How does a binder cover exposed greasy side chains when charged ones lie right beside them? The site on this DUF1798 domain-containing protein from Bacillaceae posed that problem, with aromatic, aliphatic, acidic and basic residues mingled across its helices and loops. Burying a nonpolar surface usually pays, but taking water away from a charge is costly unless a new partner replaces it.

The target sequence: MKLSEQTEKLNHHLETLRERFEKSEAPSDRKDRSFFNMVKAETAPIYDLLESWERDASAAVKERKASVHPNQVQSTRENMELLLMHSYYLDVRRKRYMELYTSIRYVFDLLLDTLEEEDK

The starting nanobody: EVQLVESGGGLVQPGGSLTLSCAASGSVSDIFKTAWYRQAPGKKRELVAGIYIYGFTVYADSVKGRFTISRDNAKNSVYLQMNSLRAEDTAVYYCAVILPRKQGEHHWGQGTLVTVSS

Co-folded model of the target and the binder:
């Protein structure tokens, strides 16, 4: 899967996660095993894609095929990990959630713009 | 602030087992992820296993099925049970904590040497 396709897929996940944060209620018991198993099942493929994305985005930056900074790649991976958990456990205020969301979205948009210019 | 003390490294034969331990002090409730990394001579540091704040675990493919990460919140400790050890597992193992803030700050232990040799 090309880096641009990985980034678009993560961008879609980012929107689905934001919708979940805005529409869901926090679990009544954060230690509930059924809830834990559901979160694990739903997030596992997103974690796998994020790992592949970080590897490929880092390589693209190193090869000067993308204009995002290497620190932005690393921080976006970490912000997405936080956002994944916050989307299900609703354990942060909306202001903090949207700061993470906006930071992640900004880097994805920058990367996609750069990759589209390279494809022309 | 979080402080980390690692222990449990040593010399072991192939097929053997070791348990590494990482004791944390300070504000451990703020830790998003605790992870074990390793660095063999001439190689870059690599993730071995991690445990997230809500209990999810991740493992490097090379250790899946052999290593188990666990946490004891009462002791503020994270453990790495290493079974079926191989020569390629020889490395200095580091415990690290990842904080939830964008500062990206990892707190590292001093490392503990694991040597797998006949």
């Amino acid at each position: 899967m090309k880096l641009s396709e990985q980034t678009e897929k993560l961008n879609h996940h980012l929107e689905t996660l934001r919708e979940r944060f805005e529409k869901s209620e926090a679990p009544s018991d954060r230690k509930d095993r059924s809830f834990f198993n559901m979160v694990k099942a739903e997030t596992a493929p997103i974690y796998d894609l994020l790992e592949s994305w970080e590897r490929d985005a880092s390589a693209a930056v190193k090869e000067r095929k993308a204009s995002v900074h290497p620190n932005q790649v690393q921080s976006t991976r970490e912000n997405m990990e936080l956002l994944l958990m916050h989307s299900y456990y609703l354990d942060v205020r909306r202001k903090r959630y949207m700061e993470l969301y906006t930071s992640i979205r900004y880097v994805f948009d920058l990367l996609l713009d750069t990759l589209e210019e390279e494809d022309k | 602030e979080v402080q980390l003390v690692e222990s449990g490294g040593g010399l072991v034969q192939p097929g053997g087992s070791l348990t590494l331990s990482c004791a944390a002090s300070g504000s451990v409730s703020d830790i998003f992820k605790t992870a074990w990394y390793r660095q063999a001579p001439g190689k870059k540091r690599e993730l071995v296993a991690g445990i997230y704040i809500y209990g999810f675990t991740v493992y490097a493919d090379s250790v899946k099925g052999r290593f188990t990460i666990s946490r004891d919140n009462a002791k503020n400790s994270v453990y790495l049970q290493m079974n079926s050890l191989r020569a390629e597992d020889t490395a200095v193992y580091y415990c690290a904590v990842i904080l939830p803030r964008k500062q990206g700050e990892h707190h590292w232990g001093q490392g503990t040497l694991v040597t797998v040799s006949s």

Residues are numbered sequentially along each chain, without an antibody numbering scheme. All structures and binding effects here were computed, and none was measured. Each variant was built on the best design so far, called the template.

Aspartate in place of Gly55 and proline in place of Phe56, both in CDR2, were expected to weaken the complex. Phe56 had nestled against the target's Phe36, Val39, Lys40, Met85 and Tyr89, while Gly55 only grazed Phe36. The variant could not be placed reliably. Losing the ring was a plausible cause, but the two replacements could not be judged separately.

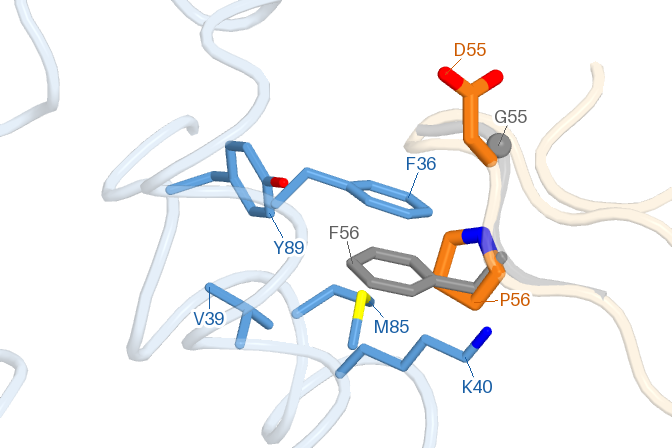
Aspartate and proline in place of Gly55 and Phe56, laid onto the template's pose, with old side chains gray, new ones orange, and target Phe36, Val39, Lys40, Met85 and Tyr89 blue. Here and below, any dashes link polar atoms that lie close in one sampled model; some don't hold up in repeat predictions, and the text doesn't count them.

Tyrosine in place of His106, in CDR3, was evaluated for binding, and the prediction was neutral. Histidine had brushed the target's Glu78, whereas tyrosine lay against it and formed a hydrogen bond. The pose shifted, however, and the binder's Phe32 and Tyr52 traded packing on target Glu81 for other contacts. Gains and losses may have cancelled, and the template stayed.

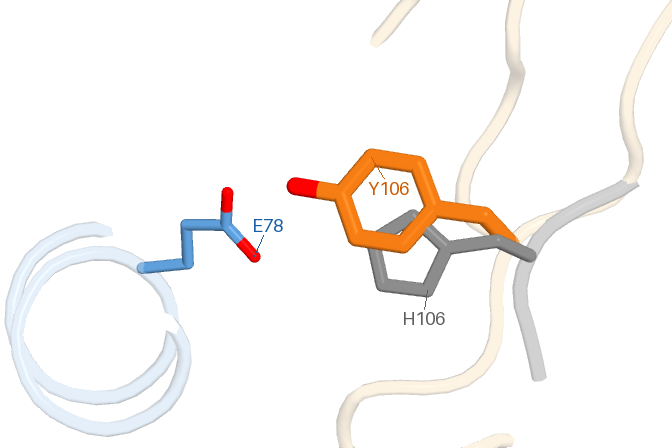
Tyrosine in place of His106 beside target Glu78, with the old binder laid onto the new pose.

With leucine in place of Gly55, predicted engagement with the target faded. Glycine's marginal contact with target Phe36 gave way to a model with no dependable pose. A bulky, greasy side chain may have crowded this part of CDR2 or altered its shape.

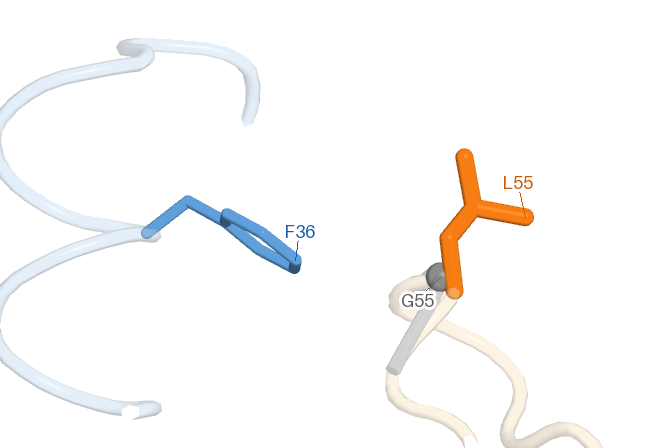
Leucine in place of Gly55, near target Phe36.

Against the template, tyrosine in place of Phe56 lost on predicted binding. The replacement added only a hydroxyl, yet no convincing pose emerged. The original ring sat in a largely nonpolar patch around target Phe36, Val39 and Met85, where a hydroxyl might have lacked either room or a partner.

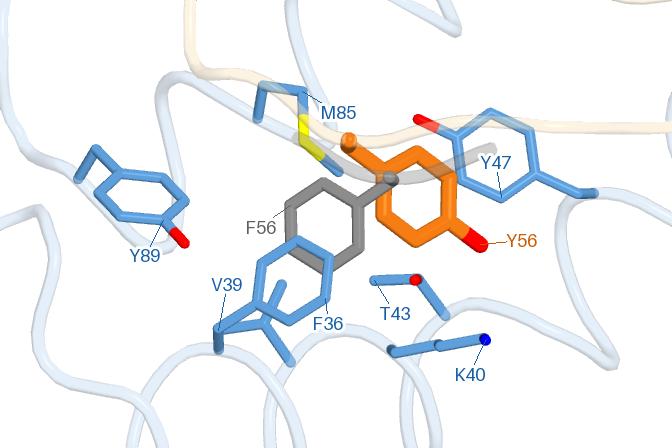
Tyrosine in place of Phe56, among target Phe36, Val39, Lys40, Met85 and Tyr89.

Isoleucine in place of Gly55, together with tyrosine in place of CDR3's Lys102, was expected to loosen the complex. The lysine had only skimmed target Asn79, Arg96 and Ser103, and the variant's placement was uncertain. The earlier leucine result cast suspicion on position 55 without clearing the tyrosine.

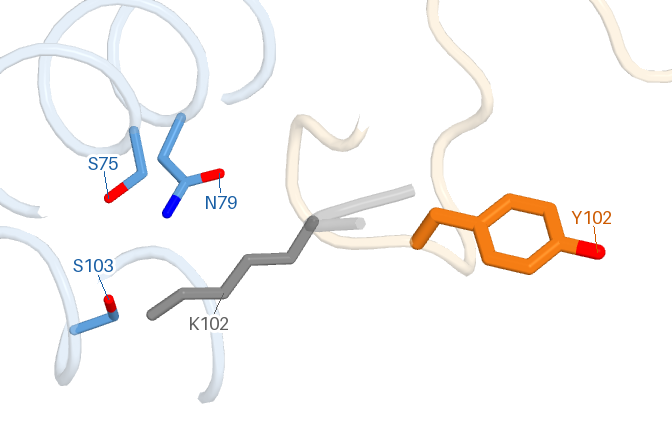
Tyrosine in place of Lys102, with target Ser75, Asn79 and Ser103.

For arginine in place of Val58, in CDR2, the computed verdict was favorable. Valine had made no consistent contact with the target. Arginine rested on target Tyr47 and formed salt bridges with Asp48 and Glu51, so its length and positive charge apparently suited an acidic stretch of helix beyond valine's reach. This variant became the template.

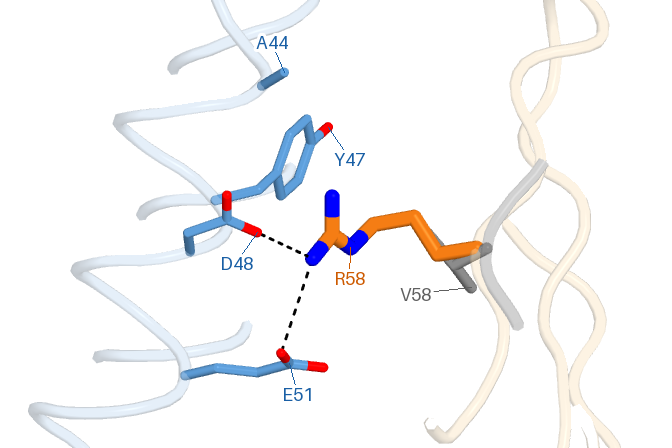
Arginine in place of Val58, with target Ala44, Tyr47, Asp48 and Glu51.

Modelled engagement declined with asparagine in place of Phe32. This CDR1 ring had pressed against target Glu81, Leu82 and Met85, but the small amide scarcely reached Leu82 and His86. The pose also shifted, bringing the binder's Arg58 near the like charge of target Arg77. Lost nonpolar packing seemed the simplest explanation.

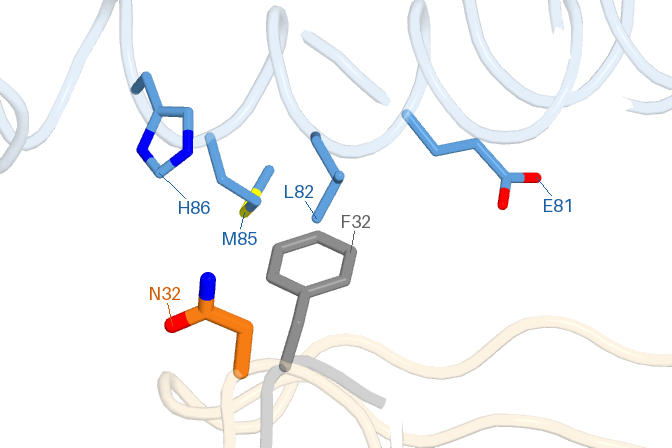
Asparagine in place of Phe32, with target Glu81, Leu82, Met85 and His86.

Leucine in place of Pro100, in CDR3, beat the template on predicted binding. Proline's backbone had made a hydrogen bond to target Arg96, while leucine made only glancing contact with Leu82, His86 and Arg96. These contacts did not explain the gain. The leucine was carried forward alongside Arg58.

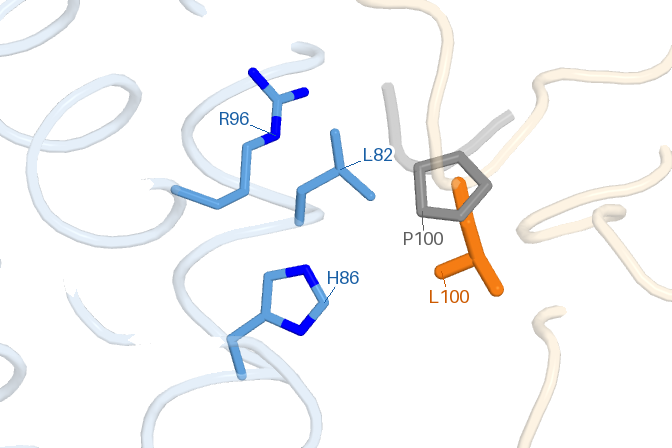
Leucine in place of Pro100, with target Leu82, His86 and Arg96.

Isoleucine in place of Gly55 and asparagine in place of Arg58 were expected to weaken the complex greatly. No trustworthy pose was found. A short, neutral amide could not reproduce arginine's salt bridge to target Glu51, and the isoleucine again put greasy bulk at position 55, so both may have contributed.

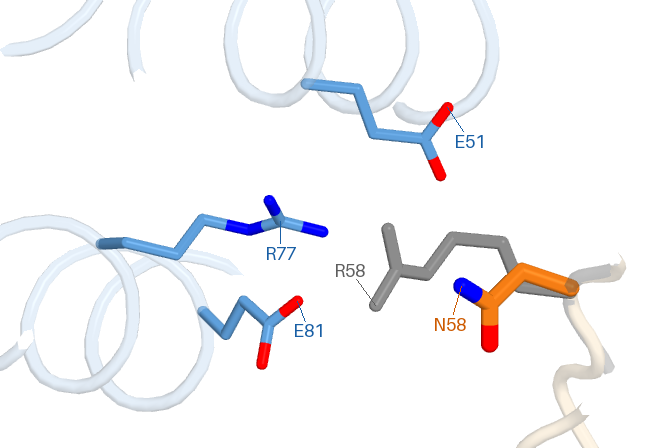
Asparagine in place of Arg58, laid onto the template's pose, with target Glu51, Arg77 and Glu81.

Histidine in place of Gly104, in CDR3, drew a favorable prediction. Glycine had hardly met target Glu78. Histidine, whose ring can both donate and accept hydrogen bonds, bonded to Glu78 and Asn79 and leaned on Ser75. The binder's neighboring Gln103 also gained packing on target Leu82 and a hydrogen bond to Arg96, suggesting a better-seated loop. The histidine joined the template.

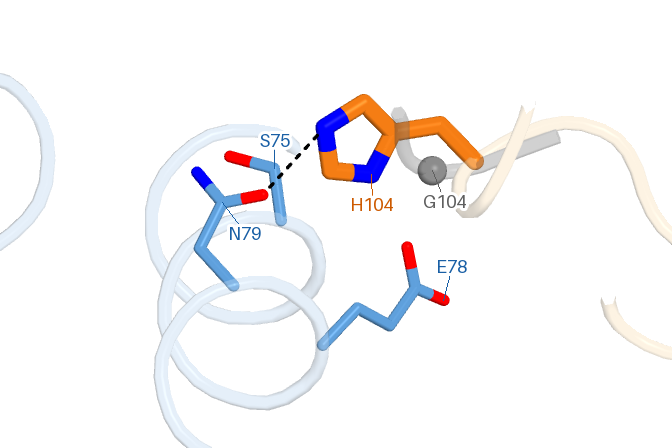
Histidine in place of Gly104, with target Ser75, Glu78 and Asn79.

With asparagine in place of Tyr52, predicted engagement fell sharply. This CDR2 tyrosine had lain against target Tyr47 and Glu81 and hydrogen-bonded to the glutamate. Asparagine bonded to Tyr47 instead, and the nanobody took a different pose. Hydrogen bonding alone was apparently no substitute for a ring that carried its polar tip out to the acid.

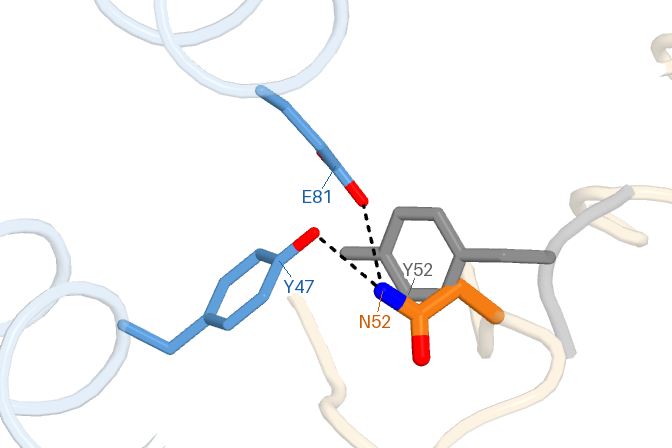
Asparagine in place of Tyr52, with target Tyr47 and Glu81.

Arginine in place of Tyr52 lost to the template by a wide margin in computed binding. In principle it could have paired with target Glu81, but the model settled on no reliable arrangement. Together with the asparagine result, this suggested that tyrosine's shape and packing mattered more than an available opposite charge.

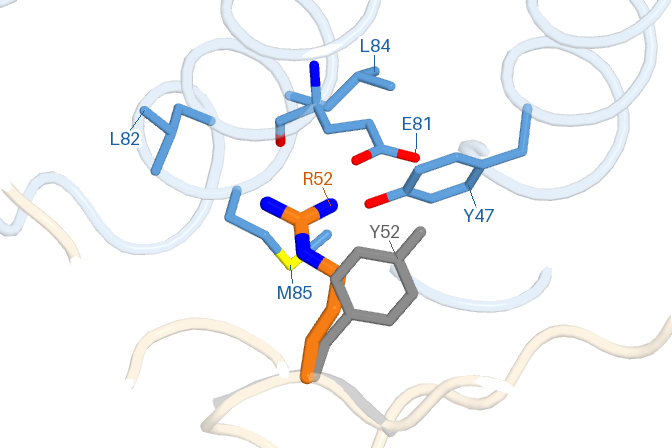
Arginine in place of Tyr52, laid onto the template's pose, with target Tyr47, Glu81, Leu82, Leu84 and Met85.

Proline in place of His104 was expected to weaken the complex. It rested on target Glu78, but its side chain could not supply histidine's hydrogen bonds to Glu78 and Asn79. The binder's Gln103 also let go of target Asn79 and Leu82, perhaps because proline constrained the loop.

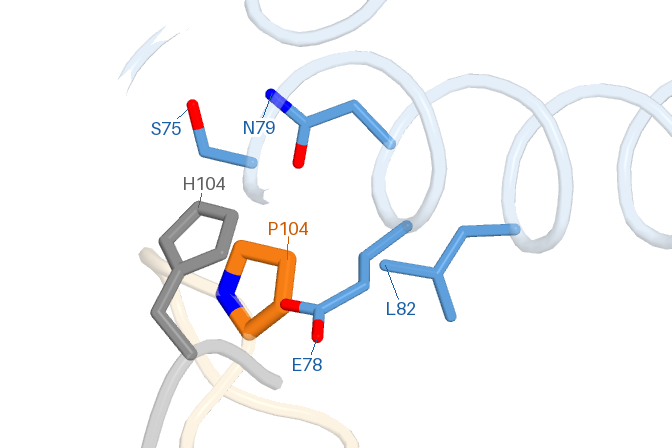
Proline in place of His104, with target Ser75, Glu78, Asn79 and Leu82.

For glutamine in place of the binder's Leu100 and serine in place of His106, the prediction was unfavorable. Glutamine made a backbone hydrogen bond to target Arg96, but the shorter serine lost the bond that His106 made to target Glu78 in this template. The binder's Gln103 and His104 shed contacts too, hinting at a wider loosening of CDR3 that could not be assigned to either replacement.

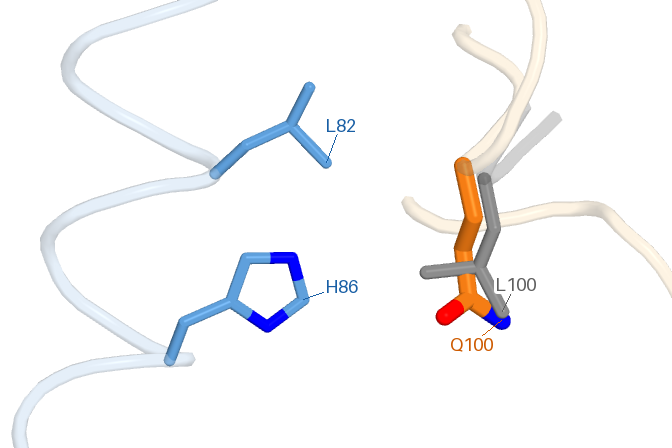
Glutamine in place of the binder's Leu100, with target Leu82 and His86.

With leucine in place of Phe32 and isoleucine in place of Gly55, modelled engagement dropped steeply. The variant had no credible pose. Leucine was nonpolar but may have been a poor stand-in for a flat ring against target Glu81, Leu82 and Met85, although the isoleucine clouded that reading.

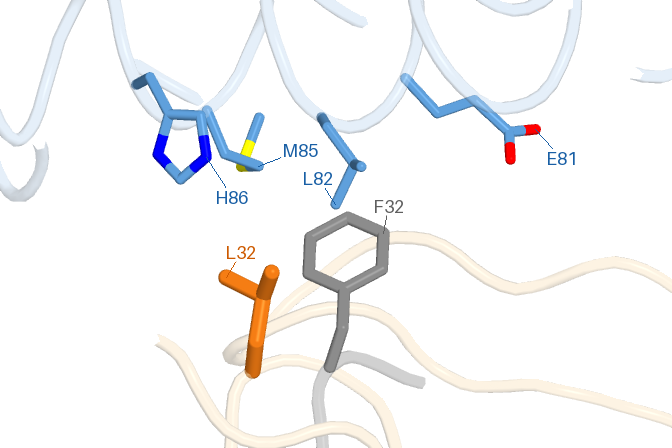
Leucine in place of Phe32, with target Glu81, Leu82, Met85 and His86.

Tyrosine in place of Phe32 and aspartate in place of Gly55 won against the template on predicted binding. Tyrosine kept the packing on target Leu82 and Met85, gave up Glu81, and added packing and hydrogen bonds with His86 and Asp91. Aspartate, like glycine, merely brushed target Phe36. As the pose shifted, the binder's Tyr52 moved from target Tyr47 to Met85, and its Ile98 met target Leu82. The contacts pointed toward the new hydroxyl, but neither replacement was tested alone. Both entered the template.

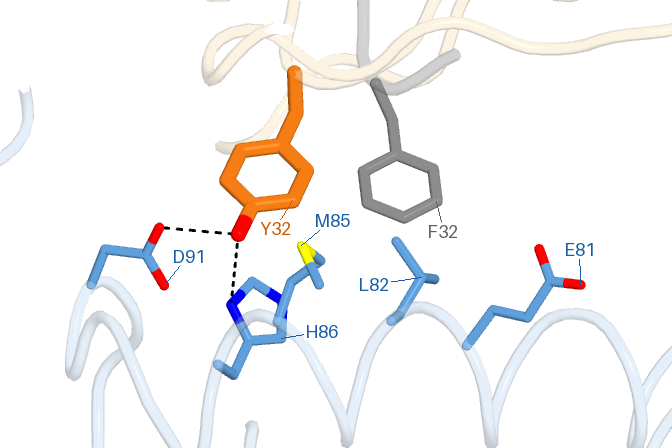
Tyrosine in place of Phe32, with target Glu81, Leu82, Met85, His86 and Asp91.

Tryptophan in place of Tyr54, in CDR2, was expected to weaken the complex severely. Tyrosine had fitted against target Arg30, Tyr89 and Asp91, with a hydrogen bond to the aspartate. Tryptophan left the pose unresolved, possibly because its larger ring could neither fit the space nor offer a donor in the same spot.

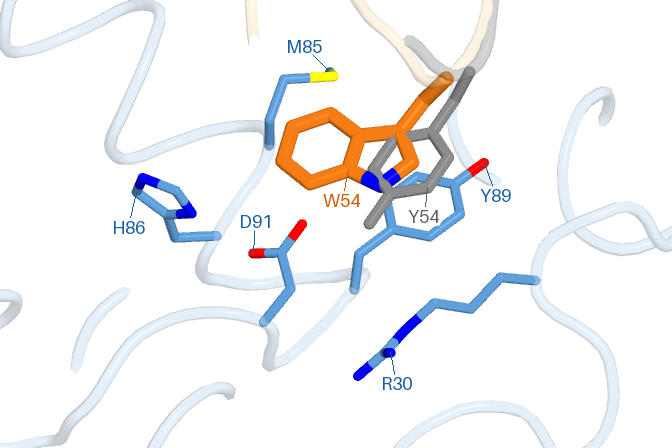
Tryptophan in place of Tyr54, laid onto the template's pose, with target Arg30, Tyr89 and Asp91.

Tyrosines in place of the binder's Leu100 and Gln103 received a strongly unfavorable prediction. The first lay against target Asp91, which leucine had only grazed. The second exchanged glutamine's hold on target Arg96 for contacts with the target's Leu82, His86 and Leu100. Meanwhile the binder's Ile98 and His104 lost their packing on Leu82, and His104 lost a hydrogen bond to His86. The new rings may have displaced contacts better than those they made.

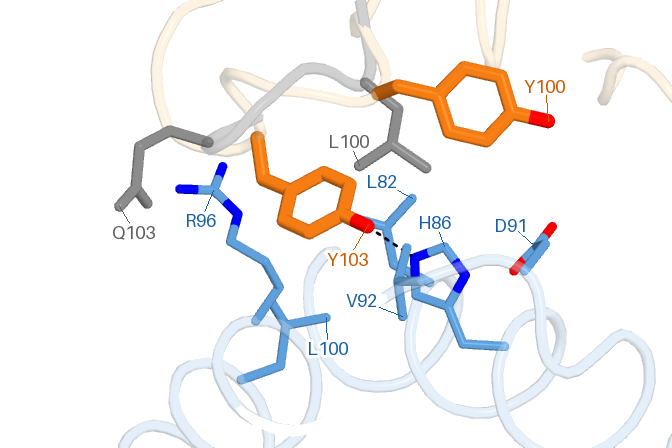
Tyrosines in place of the binder's Leu100 and Gln103, with the old binder laid onto the new pose, near target Leu82, His86, Asp91, Arg96 and Leu100.

The best design overall carried Tyr32, Asp55, Arg58, Leu100 and His104. It had a confidently modelled interface and was predicted to bind far better than the start.

Its sequence: EVQLVESGGGLVQPGGSLTLSCAASGSVSDIYKTAWYRQAPGKKRELVAGIYIYDFTRYADSVKGRFTISRDNAKNSVYLQMNSLRAEDTAVYYCAVILLRKQHEHHWGQGTLVTVSS

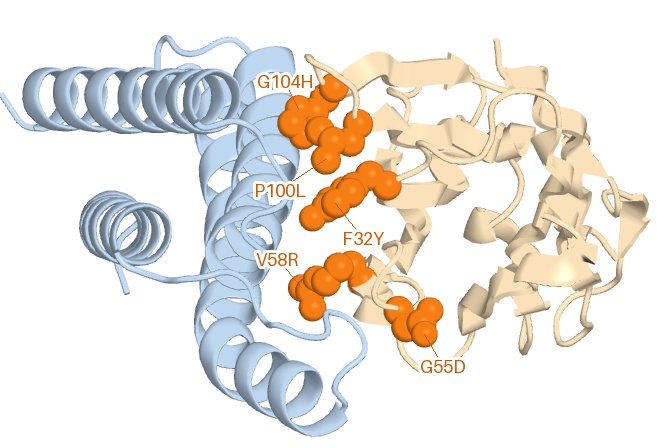
The whole final complex, with the target pale blue, the binder pale orange and side chains that differ from the start as orange spheres.

The predictions favored an aromatic core in CDR1 and CDR2, with each ring matched to its surroundings. Binder position 56 suited plain phenylalanine against the patch around target Phe36, Val39 and Met85. Positions 52 and 54 suited tyrosines that both packed and hydrogen-bonded, to target Glu81 and Asp91 respectively. Position 32 did best with a ring over target Leu82 and Met85, especially tyrosine when accompanied by Asp55.

Around that core, the models preferred a long, positive side chain at binder position 58, facing target Glu51. In CDR3 they preferred leucine at 100, for unclear reasons, and histidine at 104, which in the final pose bonded to target His86 and Arg96. At 106, histidine and tyrosine fared about equally beside target Glu78.

The predictions argued against small polar residues at 32 or 52, arginine at 52, a larger ring at 54, greasy bulk at 55, a hydroxyl at 56, proline at 104 and paired tyrosines at 100 and 103. On this target, they favored keeping well-fitted rings on the nonpolar surface while giving the neighboring polar and charged residues partners within reach.